The surface covered by the binder is a mostly helical patch on a ParB/Spo0J HTH domain-containing protein from Klebsiella. Leucines and a proline offer nonpolar footing, among acidic and basic side chains and accessible backbone groups. An 82-residue minibinder lays two helices across it.

Target sequence: MAKYMVSENEIRRPDTPLGRAKKMSDALDRGHDEDDLAVLFGCSVQTVRATLSLLDATLAVREAVESGTVTVTQARQLASLKPEEQREKVAEIEAATAGTTGHEKARRQRQVLGDKKPRIKTRKEITKALEAASGEYADALRWVLGEAV

Starting binder: SEAALAELLPIKARLRRFIRAVNDIIAALVKLAKAAGGPLGAALLAEVDKFEEGHEEGSKKVKNHLDNIEREIRREIRREQQ

All structures here, and all gains, losses and neutral effects, are computational estimates rather than measurements. Target residues are always labelled as such; the others belong to the binder.

## Variant 1

In the first helix, p.Asp24Ser + p.Ile26Leu replaces an aspartate salt-bridged to target Lys22 and an isoleucine with no steady target contact. In summary, the prediction is a large setback. No reliable pose emerges. Losing the charge pair is a plausible cause, though neither substitution is tested alone.

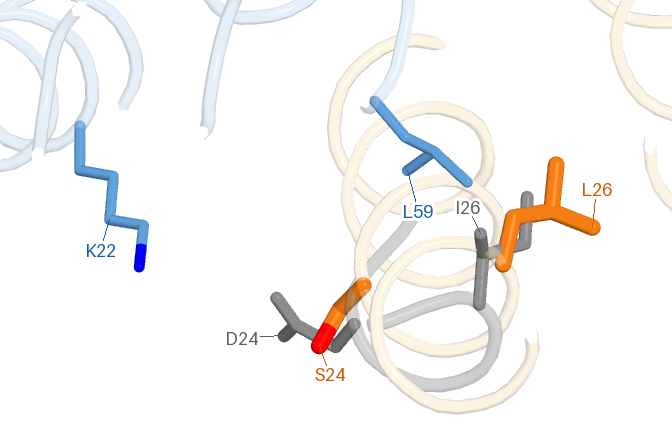
Close-up of p.Asp24Ser + p.Ile26Leu with target Lys22 and Leu59; old side chains are gray, new ones orange and target residues blue. Each close-up shows one of several predicted models, with close polar atoms joined by dashes; the description keeps to bonds found in a majority of the models.

## Variant 2

In the second helix, p.Lys63Arg changes a lysine that rests against target Asp56 and pairs with its charge. The predicted binding verdict is unfavorable. Arginine keeps the positive charge, and without a dependable pose the decline is unexplained.

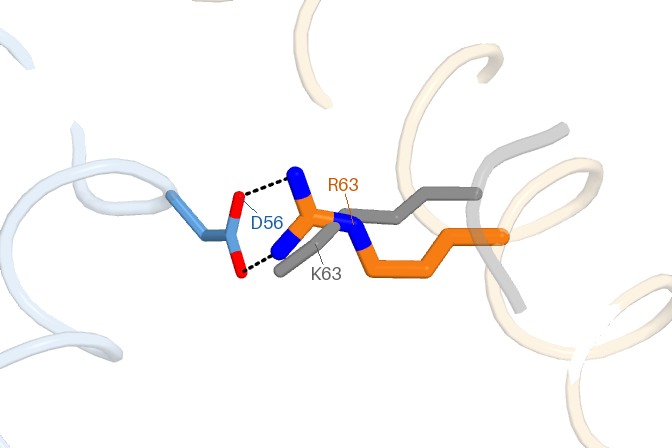
The p.Lys63Arg substitution with target Asp56.

## Variant 3

The substitution p.Asp24Lys reverses the charge that pairs with target Lys22. Modelled with the target, this variant seems a much weaker binder. Its placement is uncertain, but two facing lysines would probably turn attraction into repulsion.

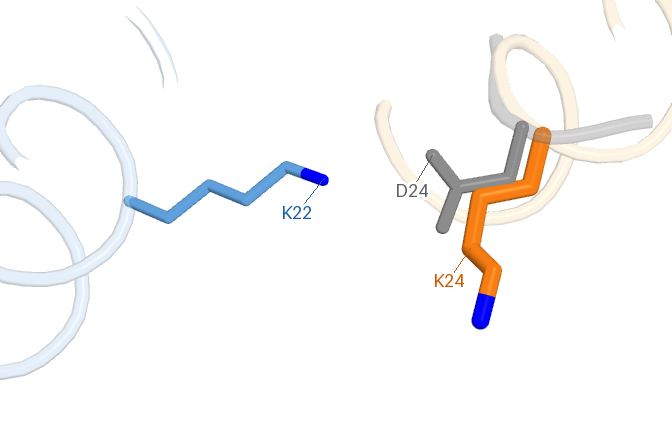
The p.Asp24Lys variant laid onto the earlier pose, with target Lys22.

## Variant 4

With p.Ala27Tyr, an aromatic side chain replaces a first-helix methyl group touching target Leu59. Predicted affinity moves downward. The complex is not confidently modelled; the rigid ring may be hard to accommodate here.

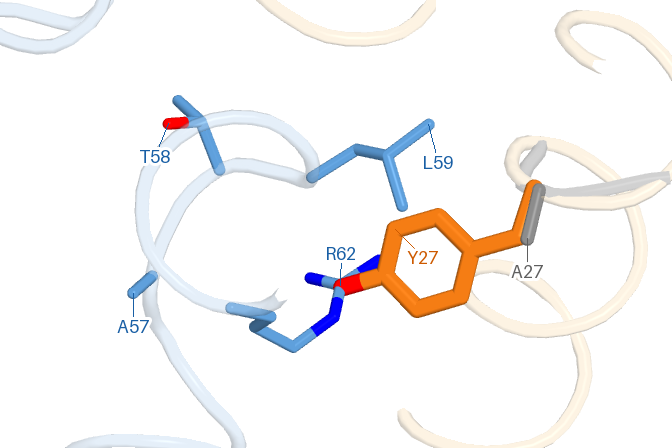
The p.Ala27Tyr variant laid onto the earlier pose, with target Ala57, Thr58, Leu59 and Arg62.

## Variant 5

The pair p.Arg20Tyr + p.Lys60Leu alters both helices. Arg20 lies against target Lys22, hydrogen-bonds to its backbone and forms a salt bridge with target Asp26; Lys60 hydrogen-bonds to the backbone of target Ala79. The variant is predicted to rank far below the best design so far. No trustworthy pose results, and lost polar contacts at either site could be responsible.

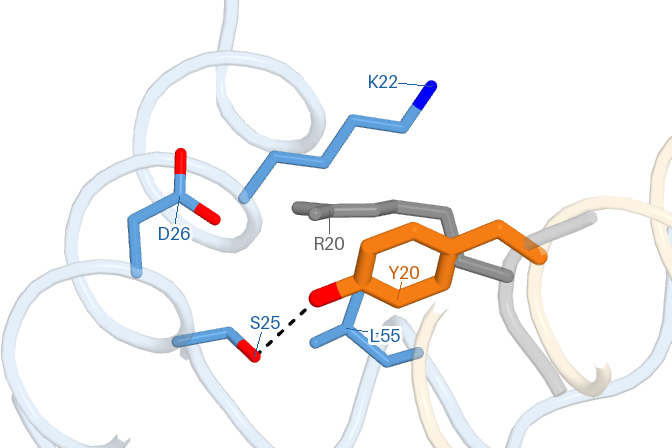
The p.Arg20Tyr substitution with target Lys22, Ser25, Asp26 and Leu55.

## Variant 6

In the second helix, p.Asp49Ser shortens a residue that meets target Arg87 through packing and a backbone hydrogen bond. The computed result is a setback. The pose is unresolved, but serine may offer the arginine too little surface.

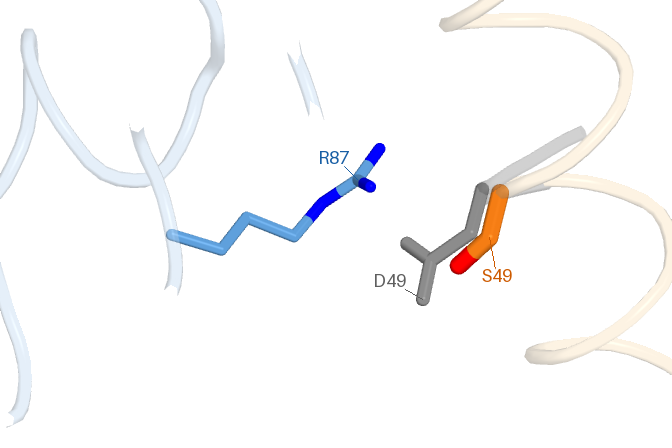
The p.Asp49Ser substitution with target Arg87.

## Variant 7

The pair p.Arg16Tyr + p.Ala27Tyr replaces an arginine that touches target Leu28 and pairs with target Asp29, along with the alanine against target Leu59. The predicted verdict on binding is strongly unfavorable. No clear pose emerges. Since Tyr27 alone costs less, replacing Arg16 probably adds to the damage.

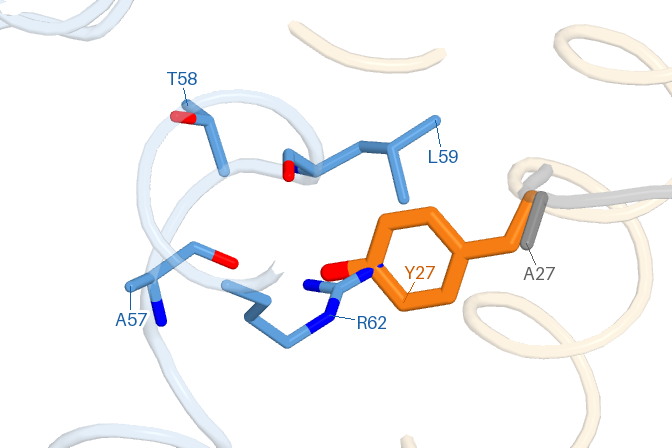
The p.Ala27Tyr substitution, with this variant laid onto the earlier pose, beside target Ala57, Thr58, Leu59 and Arg62.

## Variant 8

In p.Asn23Trp + p.Ile26Ser, the outgoing first-helix asparagine hydrogen-bonds to the backbone of target Leu55 and touches target Arg62, while Ile26 has no lasting target contact. In the model, this variant seems a weaker binder. Its placement is unreliable, so added bulk at the interface cannot be distinguished from an effect on the binder's own fold.

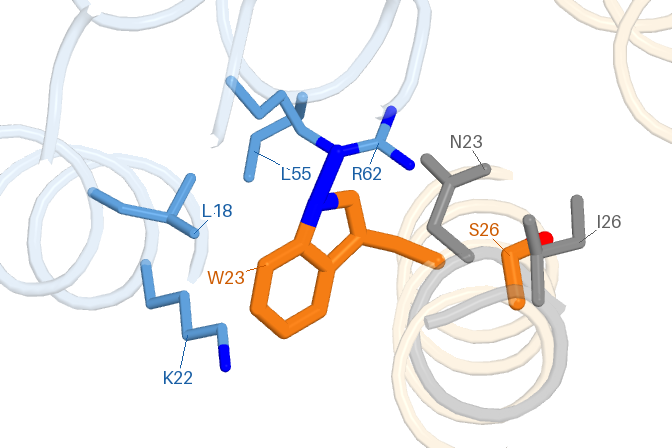
The p.Asn23Trp + p.Ile26Ser pair with target Leu18, Lys22, Leu55 and Arg62.

## Variant 9

The substitution p.Arg20Lys conserves the charge of the arginine contacting target Lys22 and Asp26. Computed affinity falls sharply. There is no firm pose to interpret, but positive charge alone appears insufficient here, and side-chain shape may matter more.

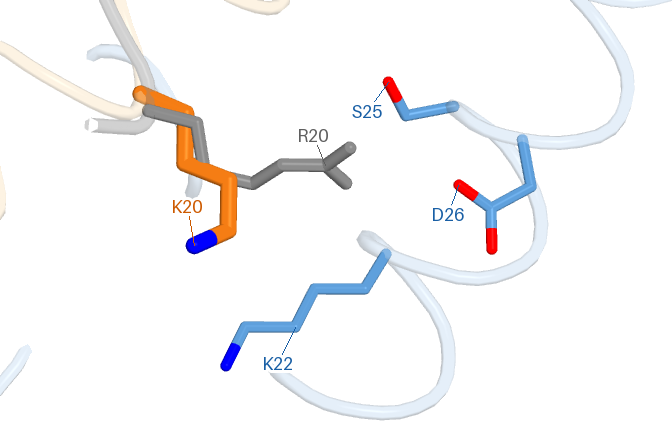
The p.Arg20Lys substitution with target Lys22, Ser25 and Asp26.

## Variant 10

In the second helix, p.Glu56Trp replaces a glutamate that lies against target Pro83 and hydrogen-bonds to target Gln86. The variant is predicted to rank far above the starting binder and becomes the best design so far.

Trp56 covers target Leu81, Lys82 and Pro83 and hydrogen-bonds to the backbone of that leucine. The binder shifts: Arg20 gains a salt bridge with target Asp56, Asp24 gains one with target Arg62, and Lys31 reaches target Leu59. Meanwhile, Ala13 leaves target Asp29, and Arg16 leaves target Leu28 and Asp29. A largely nonpolar side chain probably suits the surface around the proline better than a carboxylate, which is costly to withdraw from water.

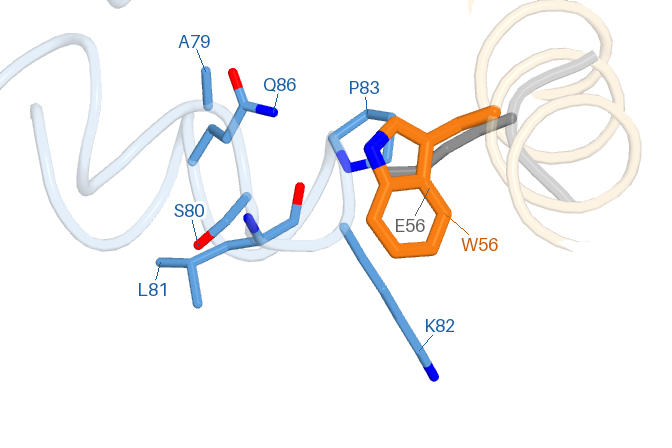
The p.Glu56Trp substitution, with the old binder laid onto the new pose, beside target Leu81, Lys82, Pro83 and Gln86.

## Variant 11

The pair p.Asp49Tyr + p.Trp56Val replaces an aspartate now salt-bridged to target Arg87 and the tryptophan covering target Leu81 to Pro83. The prediction amounts to an improvement, and both substitutions are carried forward.

Tyr49 lies against target Arg87, and Val56 against target Thr58 and Pro83. The pose shifts again, restoring the Arg16 contacts and the packing of Arg20 against target Lys22, while the contacts just gained by Arg20, Asp24 and Lys31 disappear. Tyrosine may give the arginine a broad surface while valine keeps position 56 nonpolar, but neither can be credited alone.

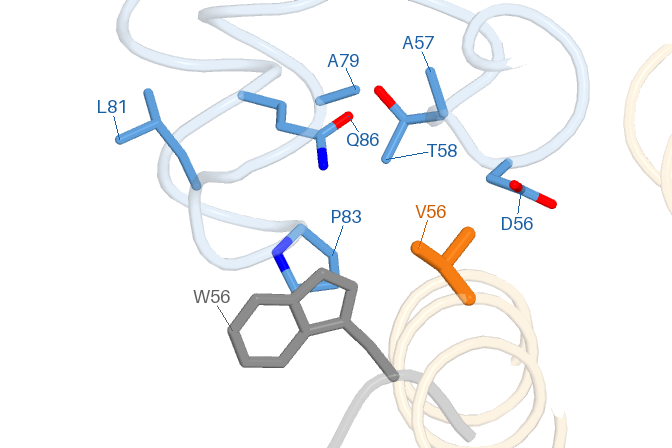
The p.Trp56Val substitution with target residues including Thr58, Leu81 and Pro83.

## Variant 12

With p.Arg16Ser + p.Arg17Asn, the first helix gives up two arginines paired with target Asp29, the first also touching target Leu28. The computed binding verdict is unfavorable. Ser16 hydrogen-bonds to target Ser25, and Asn17 only grazes target Asp29, which probably fails to repay two lost salt bridges.

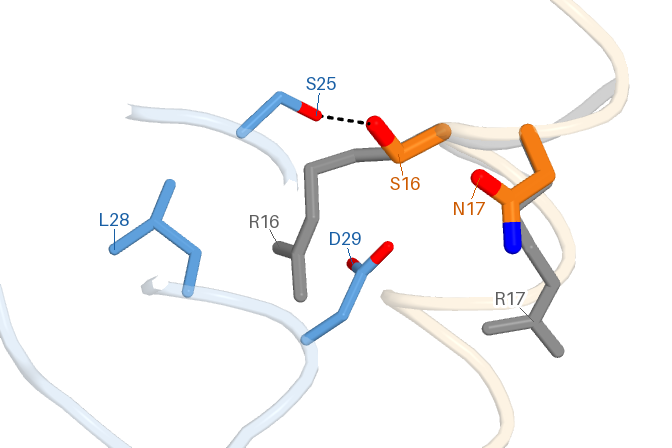
The p.Arg16Ser + p.Arg17Asn pair with target Ser25, Leu28 and Asp29.

## Variant 13

The pair p.Asn23Trp + p.Val56Ile enlarges the asparagine contacting target Leu55 and Arg62 and the valine contacting target Thr58 and Pro83. Modelled in complex, this variant appears to bind far more weakly.

Trp23 keeps the backbone hydrogen bond and spreads over target Ala57, Thr58, Leu59 and Arg62, while Ile56 keeps valine's partners. However, Arg20 loses touch with target Leu55, and Lys60 with target Ala79. Extra bulk may disturb the fit elsewhere. Both variants containing Trp23 fare poorly, though neither isolates it.

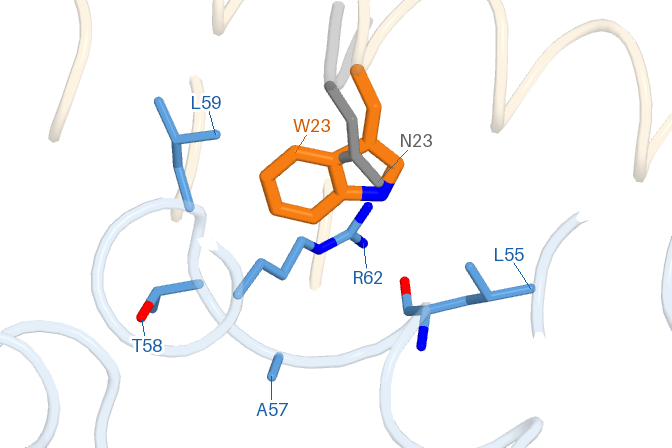
The p.Asn23Trp substitution with target Leu55, Ala57, Thr58, Leu59 and Arg62.

## Variant 14

In p.Arg20Ile + p.Glu53Asp, the outgoing arginine touches target Lys22 and Leu55 and pairs with target Asp26. The second-helix glutamate rests against target Pro83 and Arg87, pairing with the latter near the like-charged target Glu84. Predicted affinity moves upward, and both substitutions are kept.

Ile20 retains the packing without the salt bridge. Asp53 keeps glutamate's contacts except the packing against target Arg87. Elsewhere, Asn23 gains a backbone hydrogen bond with target Arg62, and Lys63 stops packing against target Asp56. Position 20 apparently can do without charge, and branched isoleucine may pack better than flexible lysine, although the gain could also come from Asp53.

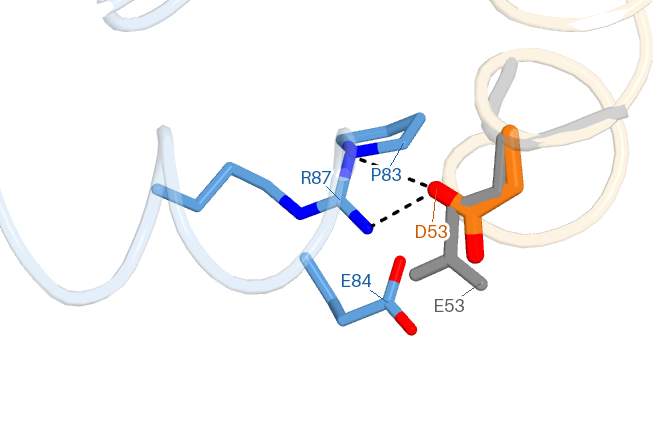
The p.Glu53Asp substitution with target Pro83, Glu84 and Arg87.

## Variant 15

The pair p.Arg17Glu + p.Ala27Lys reverses a charge paired with target Asp29 and lengthens the residue touching target Leu59. The variant is expected to rank alongside the best design so far and is not kept.

Glu17 sits near the like charge of target Asp29, Lys27 still touches target Leu59, and Asn23 loses its hydrogen bond with target Arg62. The Arg17 bridge may be dispensable while Arg16 remains, or the substitutions may offset each other.

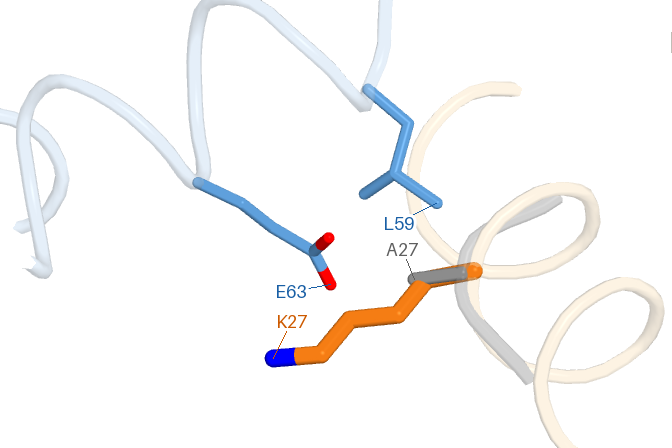
The p.Ala27Lys substitution with target Leu59 and Glu63.

## Variant 16

In the second helix, p.Glu57Ile replaces a glutamate that pairs with target Lys82, touches target Pro83 and lies near target Glu84. The change is predicted to be neutral and is not carried forward.

Ile57 keeps the proline contact, so losing an attraction and a repulsion together may balance out. Lys63 again packs against target Asp56, while Asn23 loses its hydrogen bond with target Arg62.

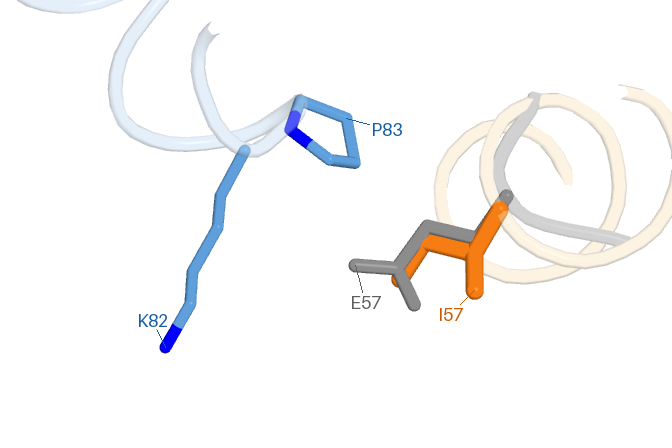
The p.Glu57Ile substitution with target Lys82 and Pro83.

## Variant 17

The substitution p.Ala43Arg alters a second-helix position with no consistent target contact. Computed affinity hardly moves, and alanine stays. Arg43 also finds no steady partner, which probably explains the indifference, although the model trades one contact each at Asn23, Val56 and Lys60 for packing at Lys63.

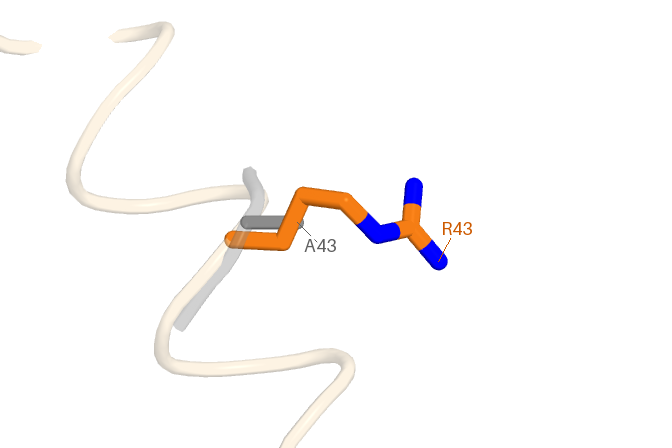
The p.Ala43Arg substitution, with no target residue close enough to draw.

## Variant 18

The pair p.Asp24Gln + p.Lys63Arg changes the salt-bridge partners of target Lys22 and Asp56, respectively. As modelled, the variant seems a weaker binder. Gln24 scarcely reaches target Lys22, whereas Arg63 keeps its bridge. The lost charge pair is a likely contributor, but Arg63 is also unfavorable alone in variant 2.

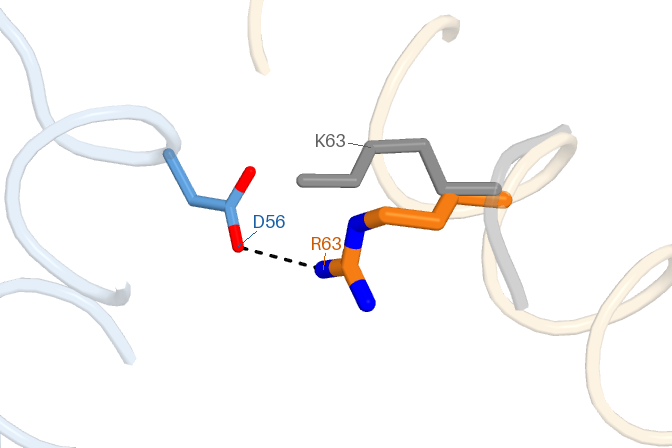
The p.Lys63Arg substitution with target Asp56.

## What the target asks of a binder

The best design overall is variant 14, which carries p.Arg20Ile + p.Asp49Tyr + p.Glu53Asp + p.Glu56Val relative to the start. It ranks far higher in predicted binding, and its interface is confidently modelled.

Final binder: SEAALAELLPIKARLRRFIIAVNDIIAALVKLAKAAGGPLGAALLAEVYKFEDGHVEGSKKVKNHLDNIEREIRREIRREQQ

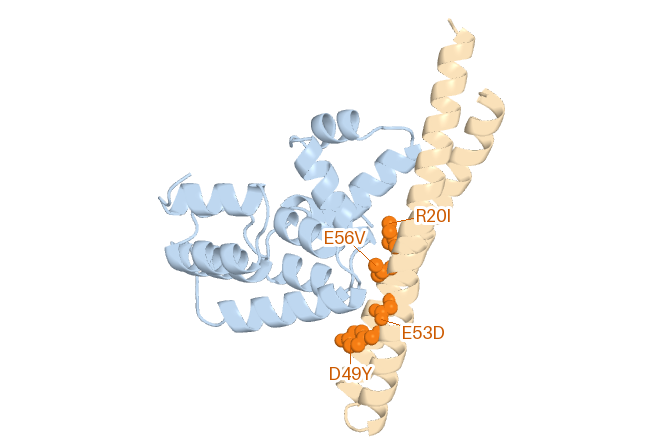
The whole final complex, with the target pale blue, the binder pale orange and side chains that differ from the start as orange spheres.

On the second helix, the predictions favor a nonpolar residue at position 56, against target Pro83. Tryptophan gives the only gain traced to a single substitution, and valine serves in the final design. Target Arg87 is met by the ring of Tyr49 and the acids Glu52 and Asp53; Glu52, never varied, also contacts target Thr58 and the backbone of target Leu59. Lys60 reaches the backbone of target Ala79, and lysine is preferred to arginine at position 63.

On the first helix, they favor Asp24 opposite target Lys22, Arg16 opposite target Asp29, and compact Asn23 bonded to the target backbone. Isoleucine supplies packing at position 20, at least alongside Asp53, while Ala27 and Val30 cover target Leu59.

Positions 43 and 57, and perhaps 17, appear tolerant. The predictions argue against removing the acid at 24 and against Lys20, Tyr27 or Ser49, and less certainly against Tyr20 or Trp23. Neither a conserved charge nor a larger contact patch guarantees better predicted binding.